The target is a phage tail assembly protein from Ancylobacter, possibly a single domain of it.

Target sequence, whose residues carry no prefix: MTTITFSRSTTAFGEEVQEVELREPTGAEIRRIGLPFMSLPSGAIDFDMDRVAQYAVLLAKPALTPMAVDKLGGGDLIRLAVGLAPFFGDSTIPPTS

Starting antibody Fv, with heavy (H:) and light (L:) chains each numbered sequentially: VH: EVQLQESGPSLVKPSQTLSLTCSVTGDSVANNDWSWIRKFPGNKLEYMGYITSSGKTYYHPSLKSRISITRDTSKNQYYLQLNSVTTEDTATYYCASDDLRVWGAGTTVTVSS VL: DIVLTQSPATLSVTPGDSVSLSCRASQSVFTLLHWYQQKSHESPRLLIKYAKTLLSGIPSRFSGSGSGTDFTLSINSVETEDFGMYFCQQVLRLPVTFGGGTKLEIK

In silico complex, binder last:
């Protein structure tokens, strides 16, 4: 579980949401959606924001709609992306070039 | 209680611009996010897009070149503009809250010569 | 786009019958599927969110089931007020998409 607090609220089902908990995705869910990021040759991380949004919709409590996620500003979308990373980043395997 | 009501022409000629108004009561248009949806003959529903309280928009990719959603907070209204219509744009048009929980009554627009 | 296929297109029943309406997704939407009712000359009304959760004020004779690609809306003992169109909607990603609808009509 990872808690994400938005800098401003979004709205889902008539209620303001400023904070969500993200549960860990299952292996089946990861295989269906895919990794939400990739390493760039420079070593930087590039997030796939469509996948980040799908994970947010799937994993958040209270629930978010895709519209609620799409309304978030860039900073809050990055907070979601960073909040997902621990579910994929606890690896002792070095990245491949 | 939030209520939504669509208004605009019932008949539009091909190649013209379809312009619809949604009047909002029971909430300020500036305090929420608002959507447009249409239902074609044959009962196919299409989510067209939304406008946020800050004026950010989302448009269905198939409509992006022709659609505009705007608002006027002083009139408590938001608007749909669809350019270059064809007979395939004949539908019942609904305004709704962005989460599609609250809908207007709908207005039927026919595109015909 | 995620395509939702509803069946049957029309279902003719007598009040008191129990019915099931099917929605099938072209790819898994997990449980991220909503059901709407639209009666003649009315706007759509959200009945069920996330496959199974009834909205407040919706009669308990309505229920939803399913996950992945196969979903069912069930009405136990249809009332005369239940006749109309029923639509499913996926809410996994934008653009959100709807099924073609099932018309529930009096026999």
């Amino acid at each position: 579980m990872t808690t994400i607090t938005f800098s401003r609220s979004t709205t889902a089902f008539g209620e303001e949401v400023q904070e969500v908990e993200l549960r860990e995705p299952t292996g089946a869910e990861i295989r269906r959606i895919g990794l939400p990021f990739m390493s760039l040759p420079s070593g930087a991380i590039d997030f796939d924001m469509d996948r980040v949004a799908q994970y947010a919709v799937l994993l958040a409590k209270p629930a978010l709609t895709p519209m609620a996620v799409d309304k978030l500003g860039g900073g809050d979308l990055i907070r979601l992306a960073v909040g997902l990373a621990p579910f994929f980043g606890d690896s002792t395997i070095p990245p491949t070039s | 209680e939030v209520q939504l009501q669509e208004s605009g022409p019932s008949l539009v000629k091909p190649s013209q611009t379809l312009s619809l108004t949604c009047s909002v009561t029971g909430d300020s248009v500036a305090n929420n996010d608002w959507s447009w949806i249409r239902k074609f003959p044959g009962n196919k529903l299409e989510y067209m897009g939304y406008i946020t309280s800050s004026g950010k928009t989302y448009y269905h990719p198939s409509l992006k070149s022709r659609i505009s959603i705007t608002r006027d907070t002083s009139k408590n209204q938001y608007y749909l503009q669809l350019n270059s219509v064809t007979t395939e744009d004949t539908a019942t048009y609904y305004c709704a809250s962005d989460d599609l929980r609250v809908w207007g009554a709908g207005t039927t627009v026919t595109v015909s010569s | 786009d995620i395509v939702l296929t509803q069946s049957p297109a029309t279902l003719s029943v007598t009040p008191g019958d129990s019915v099931s309406l099917s929605c099938r997704a072209s790819q898994s939407v997990f449980t991220l599927l909503h059901w709407y009712q639209q009666k003649s000359h009315e706007s759509p009304r959200l009945l069920i969110k996330y496959a199974k959760t009834l909205l407040s004020g919706i009669p308990s004779r309505f229920s939803g089931s399913g996950s992945g690609t196969d979903f069912t809306l069930s009405i136990n003992s249809v009332e005369t007020e239940d006749f109309g169109m029923y639509f499913c909607q996926q809410v996994l990603r934008l653009p959100v998409t709807f099924g073609g609808g099932t018309k529930l009509e009096i026999k």

All structures and binding effects here are model predictions, and none is an experimental finding.

Problem: Is the mutant L:leucine 92 to alanine predicted to be better than, worse than or tied with its parent, the starting design?

Solution: Far worse. L:Leu92, in CDR-L3, rests against Gln54 on a target helix, and with alanine no reliable pose emerges. A methyl group is probably too short to fill that space.

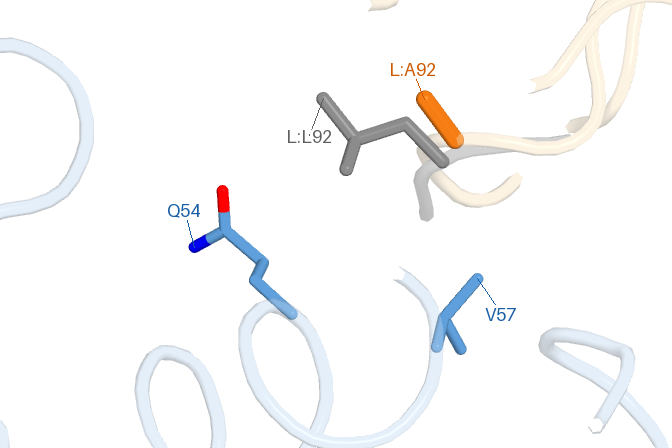
L:leucine 92 to alanine near Gln54 and Val57, with the old side chain gray, the new one orange and target residues blue. Dashes in these pictures mark polar contacts in a single prediction; only those that persist from model to model count as bonds in the text.

Problem: Is H:tyrosine 50 to aspartate a predicted improvement over the parent?

Solution: No, it is a large step backward. In CDR-H2, H:Tyr50 lies against Met67, Asp70 and Lys71 and hydrogen-bonds to Asp70. The mutant cannot be placed with confidence, plausibly because aspartate removes the ring and brings a negative charge toward Asp70.

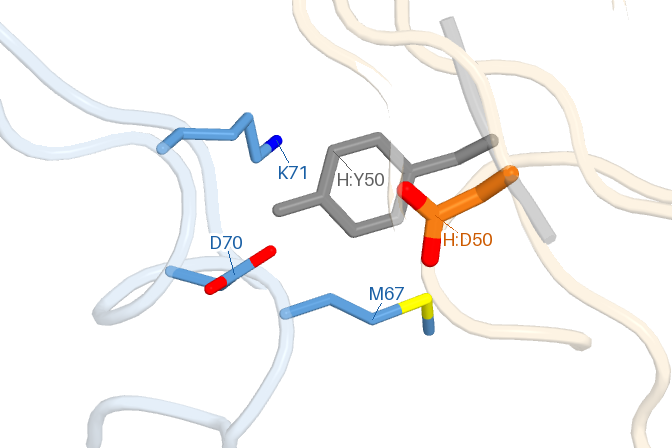
H:tyrosine 50 to aspartate near Met67, Asp70 and Lys71.

Problem: Does L:arginine 93 to lysine do anything to predicted binding?

Solution: Yes, it strengthens it, and this mutant becomes the parent. Both side chains touch Gln54 from CDR-L3, while H:Asp99 loses a hydrogen bond to the Phe13 backbone. These contacts do not explain the gain.

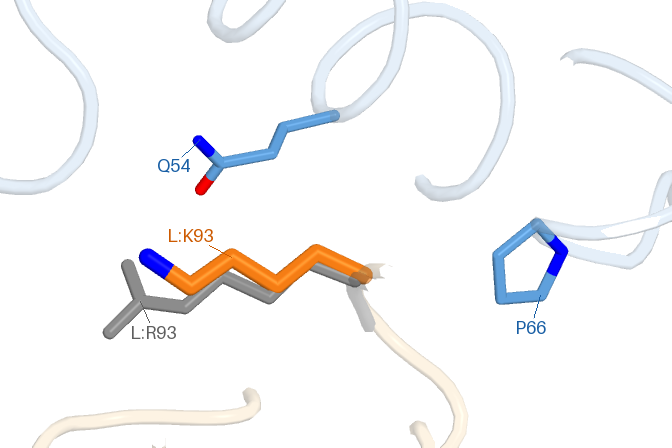
L:arginine 93 to lysine near Gln54 and Pro66.

Problem: Is modelled binding preserved, improved or reduced following L:phenylalanine 30 to tyrosine?

Solution: Greatly reduced. L:Phe30, in CDR-L1, nestles among Glu29, Arg32, Ile33 and Leu58, whereas tyrosine yields no dependable pose. This partly hydrophobic site may have neither room nor a partner for the hydroxyl.

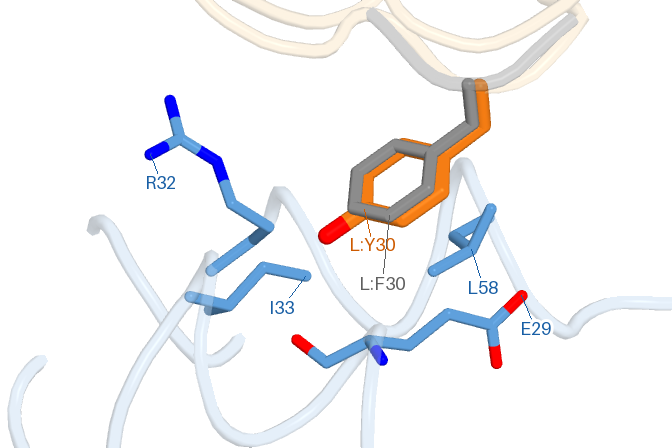
L:phenylalanine 30 to tyrosine, overlaid on the parent's pose, with Glu29, Arg32, Ile33 and Leu58.

Problem: After L:leucine 94 to tyrosine, is the antibody expected to bind more or less avidly?

Solution: Much less avidly, it seems. L:Leu94, in CDR-L3, contacts Pro66, Met67 and Asp70. Tyrosine gains a hydrogen bond to Asp70 but leaves Met67. Among other shifts, Lys71 loses its salt bridge with H:Asp98 and its contact with H:Tyr50, so the larger ring appears to disturb more than it adds.

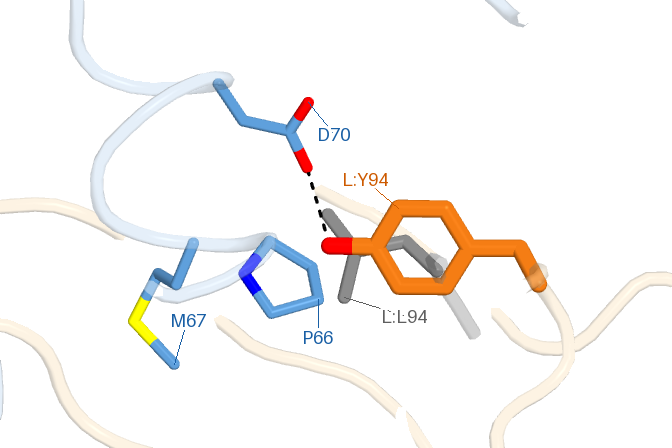
L:leucine 94 to tyrosine near Pro66, Met67 and Asp70.

Problem: How should the prediction for H:aspartate 33 to asparagine be tagged: better, worse or tie?

Solution: Far worse. H:Asp33, in CDR-H1, forms a salt bridge with Lys71, while neutral asparagine only grazes Lys71 and Met67. The pose shifts, and the salt bridge from H:Asp98 also disappears. Since the two side chains are similar in size, charge is the likely cause.

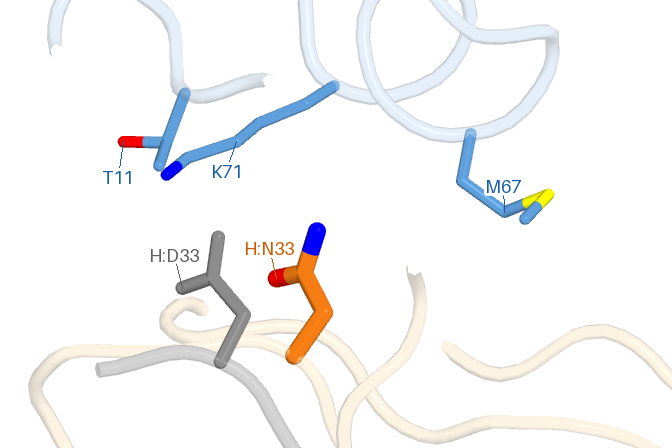
H:aspartate 33 to asparagine near Thr11, Met67 and Lys71.

Problem: Does the model rate H:aspartate 33 to glutamine an improvement over the parent?

Solution: No, it is a major setback, with no trustworthy pose. Glutamine is longer than asparagine but equally unable to form the salt bridge, which suggests again that Lys71 needs an acidic partner here.

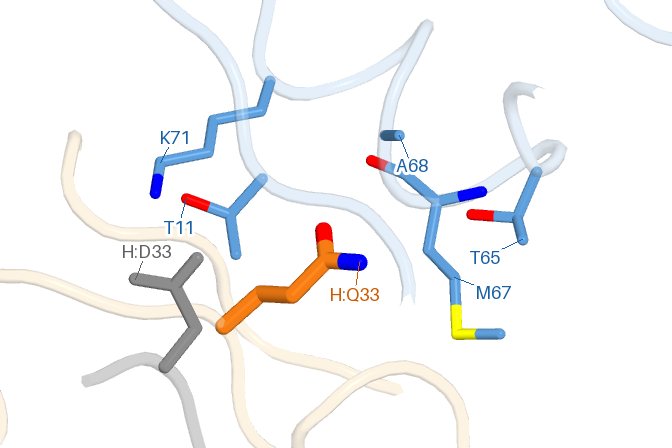
H:aspartate 33 to glutamine near Met67, Ala68 and Lys71.

Problem: Does L:lysine 93 to threonine affect computed binding at all?

Solution: Yes, it strengthens it greatly, and this mutant is the new parent. Threonine still touches Gln54. Although L:Tyr50 loses Ala63, Arg32 gains packing and a hydrogen bond from L:Gln27, plus a hydrogen bond from the L:Ser28 backbone. A short, uncharged residue may let neighbouring CDR-L1 settle against that arginine.

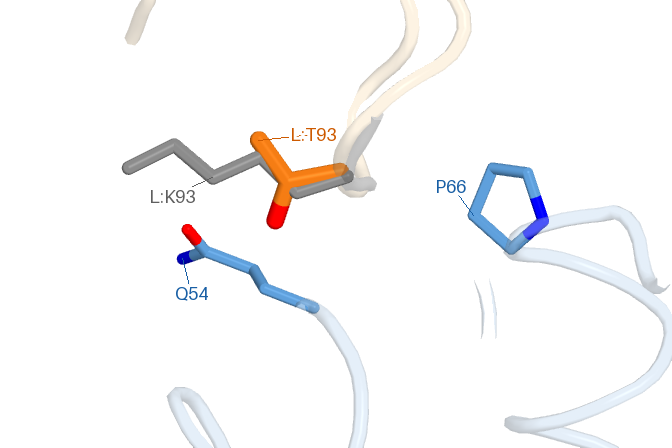
L:lysine 93 to threonine near Gln54 and Pro66.

Problem: Following L:tyrosine 50 to tryptophan, is predicted binding preserved, improved or reduced?

Solution: Reduced. L:Tyr50, in CDR-L2, leans on Phe13 in a target loop. Tryptophan keeps that contact and also reaches Ala63, so the contacts alone do not account for the decline.

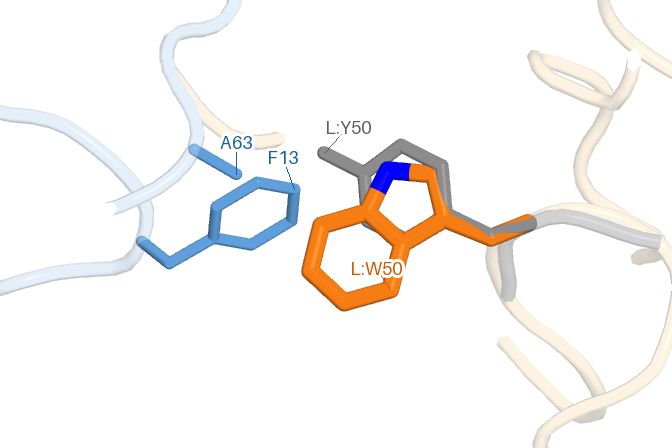
L:tyrosine 50 to tryptophan near Phe13 and Ala63.

Problem: With L:leucine 94 to phenylalanine, does the modelled antibody bind more or less avidly?

Solution: Much less avidly, apparently. Of leucine's three partners, phenylalanine retains only Met67. H:Tyr50 and H:Lys56 lose their hydrogen bonds to Asp70, and new backbone bonds, from H:Tyr50 to Met67 and H:Tyr58 to Asp70, evidently do not compensate. As with tyrosine, a ring seems to fit poorly here.

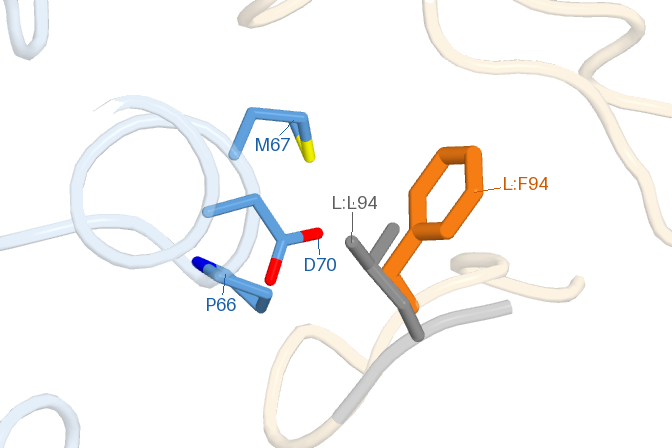
L:leucine 94 to phenylalanine near Pro66, Met67 and Asp70.

Problem: Is the prediction for L:valine 91 to isoleucine better, worse or a tie?

Solution: Worse. Either side chain at this CDR-L3 position merely brushes Val57 and Pro66. The extra carbon adds no contact, and the reason for the loss is unclear.

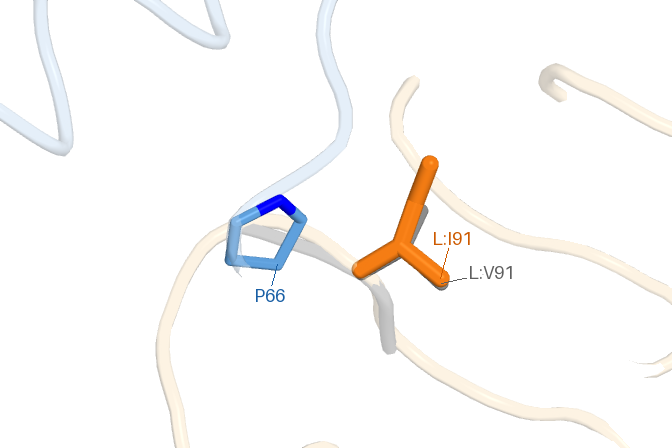
L:valine 91 to isoleucine near Pro66.

Problem: Is H:arginine 101 to glycine expected to improve on the parent?

Solution: No, it falls far behind. H:Arg101, in CDR-H3, rests on Phe13, while glycine makes no lasting target contact. Several heavy-chain residues now touch Met67, but Lys71 loses H:Tyr50 and its salt bridge with H:Asp98. Arginine may both cover Phe13 and steady the loop.

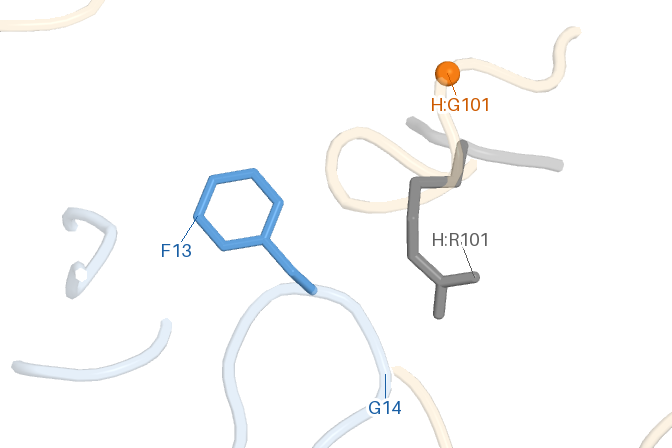
H:arginine 101 to glycine near Phe13 and Gly14.

Problem: Does L:leucine 32 to arginine change predicted binding?

Solution: Yes, it weakens it. L:Leu32, in CDR-L1, sits against Val57 and Leu58. Arginine keeps both contacts and hydrogen-bonds to their backbone, but L:Leu92 loses Gln54. Placing a charge on this hydrophobic patch probably costs more than the new bonds repay.

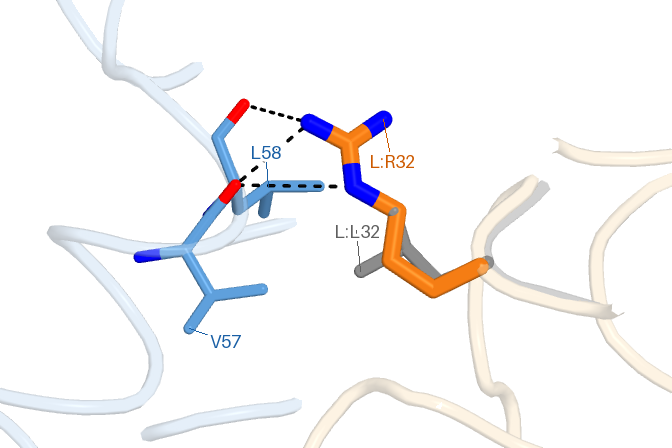
L:leucine 32 to arginine near Val57 and Leu58.

Problem: Is computed binding preserved, improved or reduced by L:leucine 92 to tyrosine?

Solution: Sharply reduced. Tyrosine still meets Gln54, and small contacts appear elsewhere with Ala63 and Pro66, but L:Gln27 and L:Ser28 lose their hydrogen bonds to Arg32. Taken with the alanine mutant, this suggests a space sized for leucine.

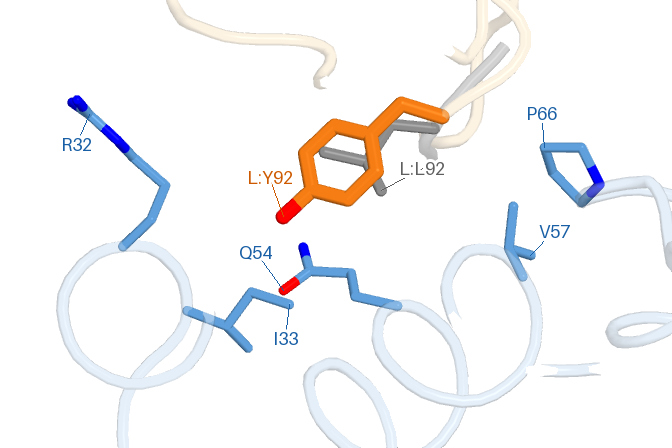
L:leucine 92 to tyrosine near Arg32, Ile33, Gln54 and Val57.

Problem: After L:phenylalanine 30 to histidine, is binding predicted to be more or less avid?

Solution: Far less avid, it seems. The fit against Glu29, Arg32, Ile33 and Leu58 gives way to an uncertain pose. Histidine, like tyrosine, adds polarity where a nonpolar ring appears to be preferred.

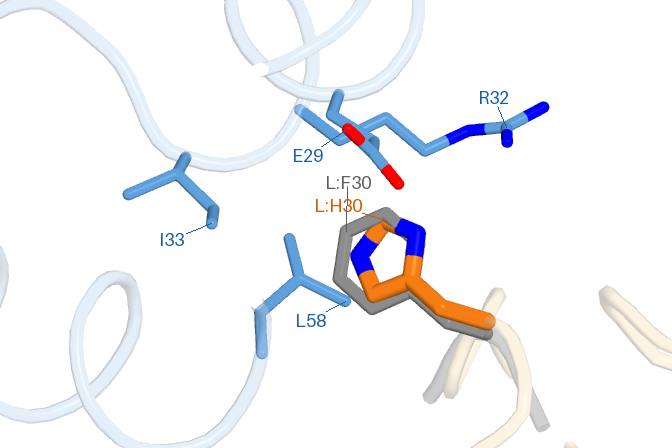
L:phenylalanine 30 to histidine near Glu29, Arg32, Ile33 and Leu58.

Problem: Which tag fits the prediction for H:aspartate 99 to histidine: better, worse or tie?

Solution: Far worse. From CDR-H3, H:Asp99 hydrogen-bonds to the Phe13 backbone. The mutant docks differently, with histidine against Ser39 and Pro41. The small carboxylate may help anchor the original pose.

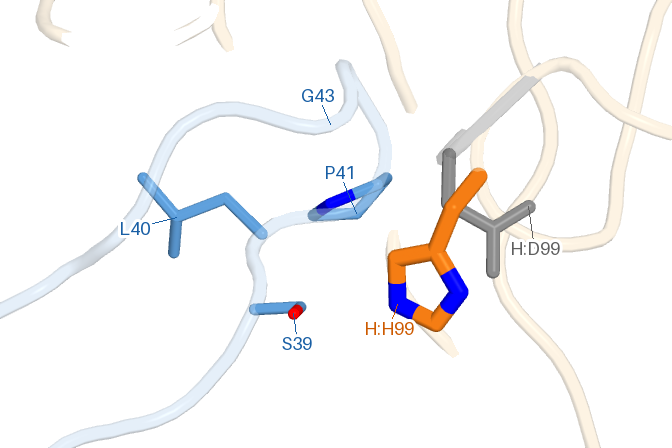
H:aspartate 99 to histidine, with the parent overlaid on the mutant's pose, near Ser39 and Pro41.

Problem: Is H:tyrosine 50 to arginine an improvement over the parent in the model?

Solution: No, it is much worse, and no convincing pose is found. Arginine could in principle pair with Asp70, but it gives up the ring that lies on Met67 and Lys71. Both charges fare badly here, which points to tyrosine's combination of packing and hydrogen bonding.

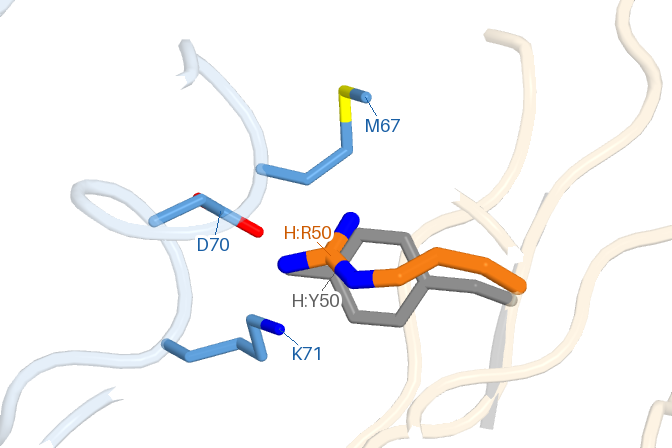
H:tyrosine 50 to arginine, overlaid on the parent's pose, with Met67, Asp70 and Lys71.

The best design carries one net replacement, L:arginine 93 to threonine. It is predicted to bind far better than the start, with a confidently modelled interface.

Final sequence: VH: EVQLQESGPSLVKPSQTLSLTCSVTGDSVANNDWSWIRKFPGNKLEYMGYITSSGKTYYHPSLKSRISITRDTSKNQYYLQLNSVTTEDTATYYCASDDLRVWGAGTTVTVSS VL: DIVLTQSPATLSVTPGDSVSLSCRASQSVFTLLHWYQQKSHESPRLLIKYAKTLLSGIPSRFSGSGSGTDFTLSINSVETEDFGMYFCQQVLTLPVTFGGGTKLEIK

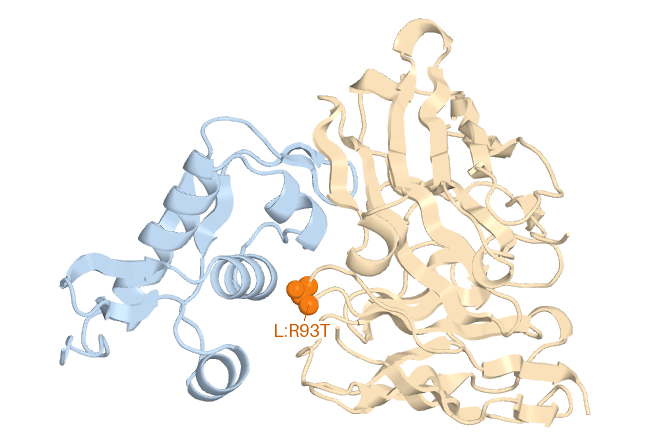
The final complex, with the target pale blue, the antibody pale orange and the replaced side chain as orange spheres.

The predictions favor acidic H:Asp33 and H:Asp98 around Lys71, with aromatic H:Tyr50 spanning Met67, Asp70 and Lys71. At the Phe13 loop they favor H:Asp99 for the backbone hydrogen bond, and H:Arg101 and L:Tyr50 for packing. On the light chain they favor nonpolar L:Phe30 against Ile33 and Leu58, and mid-sized aliphatic side chains in L:Leu32 on Val57 and Leu58, L:Leu92 on Gln54 and L:Leu94 on Pro66 and Met67. Short, neutral L:Thr93 does best of the residues tried there, accompanied by hydrogen bonds from CDR-L1 to Arg32.

They disfavor neutralizing H:Asp33, putting a charge in place of H:Tyr50 or L:Leu32, making L:Phe30 more polar, trimming L:Leu92 or H:Arg101, and enlarging L:Tyr50, L:Val91, L:Leu92, L:Leu94 or H:Asp99. An extra contact or hydrogen bond at the replaced residue is not enough by itself to improve predicted binding.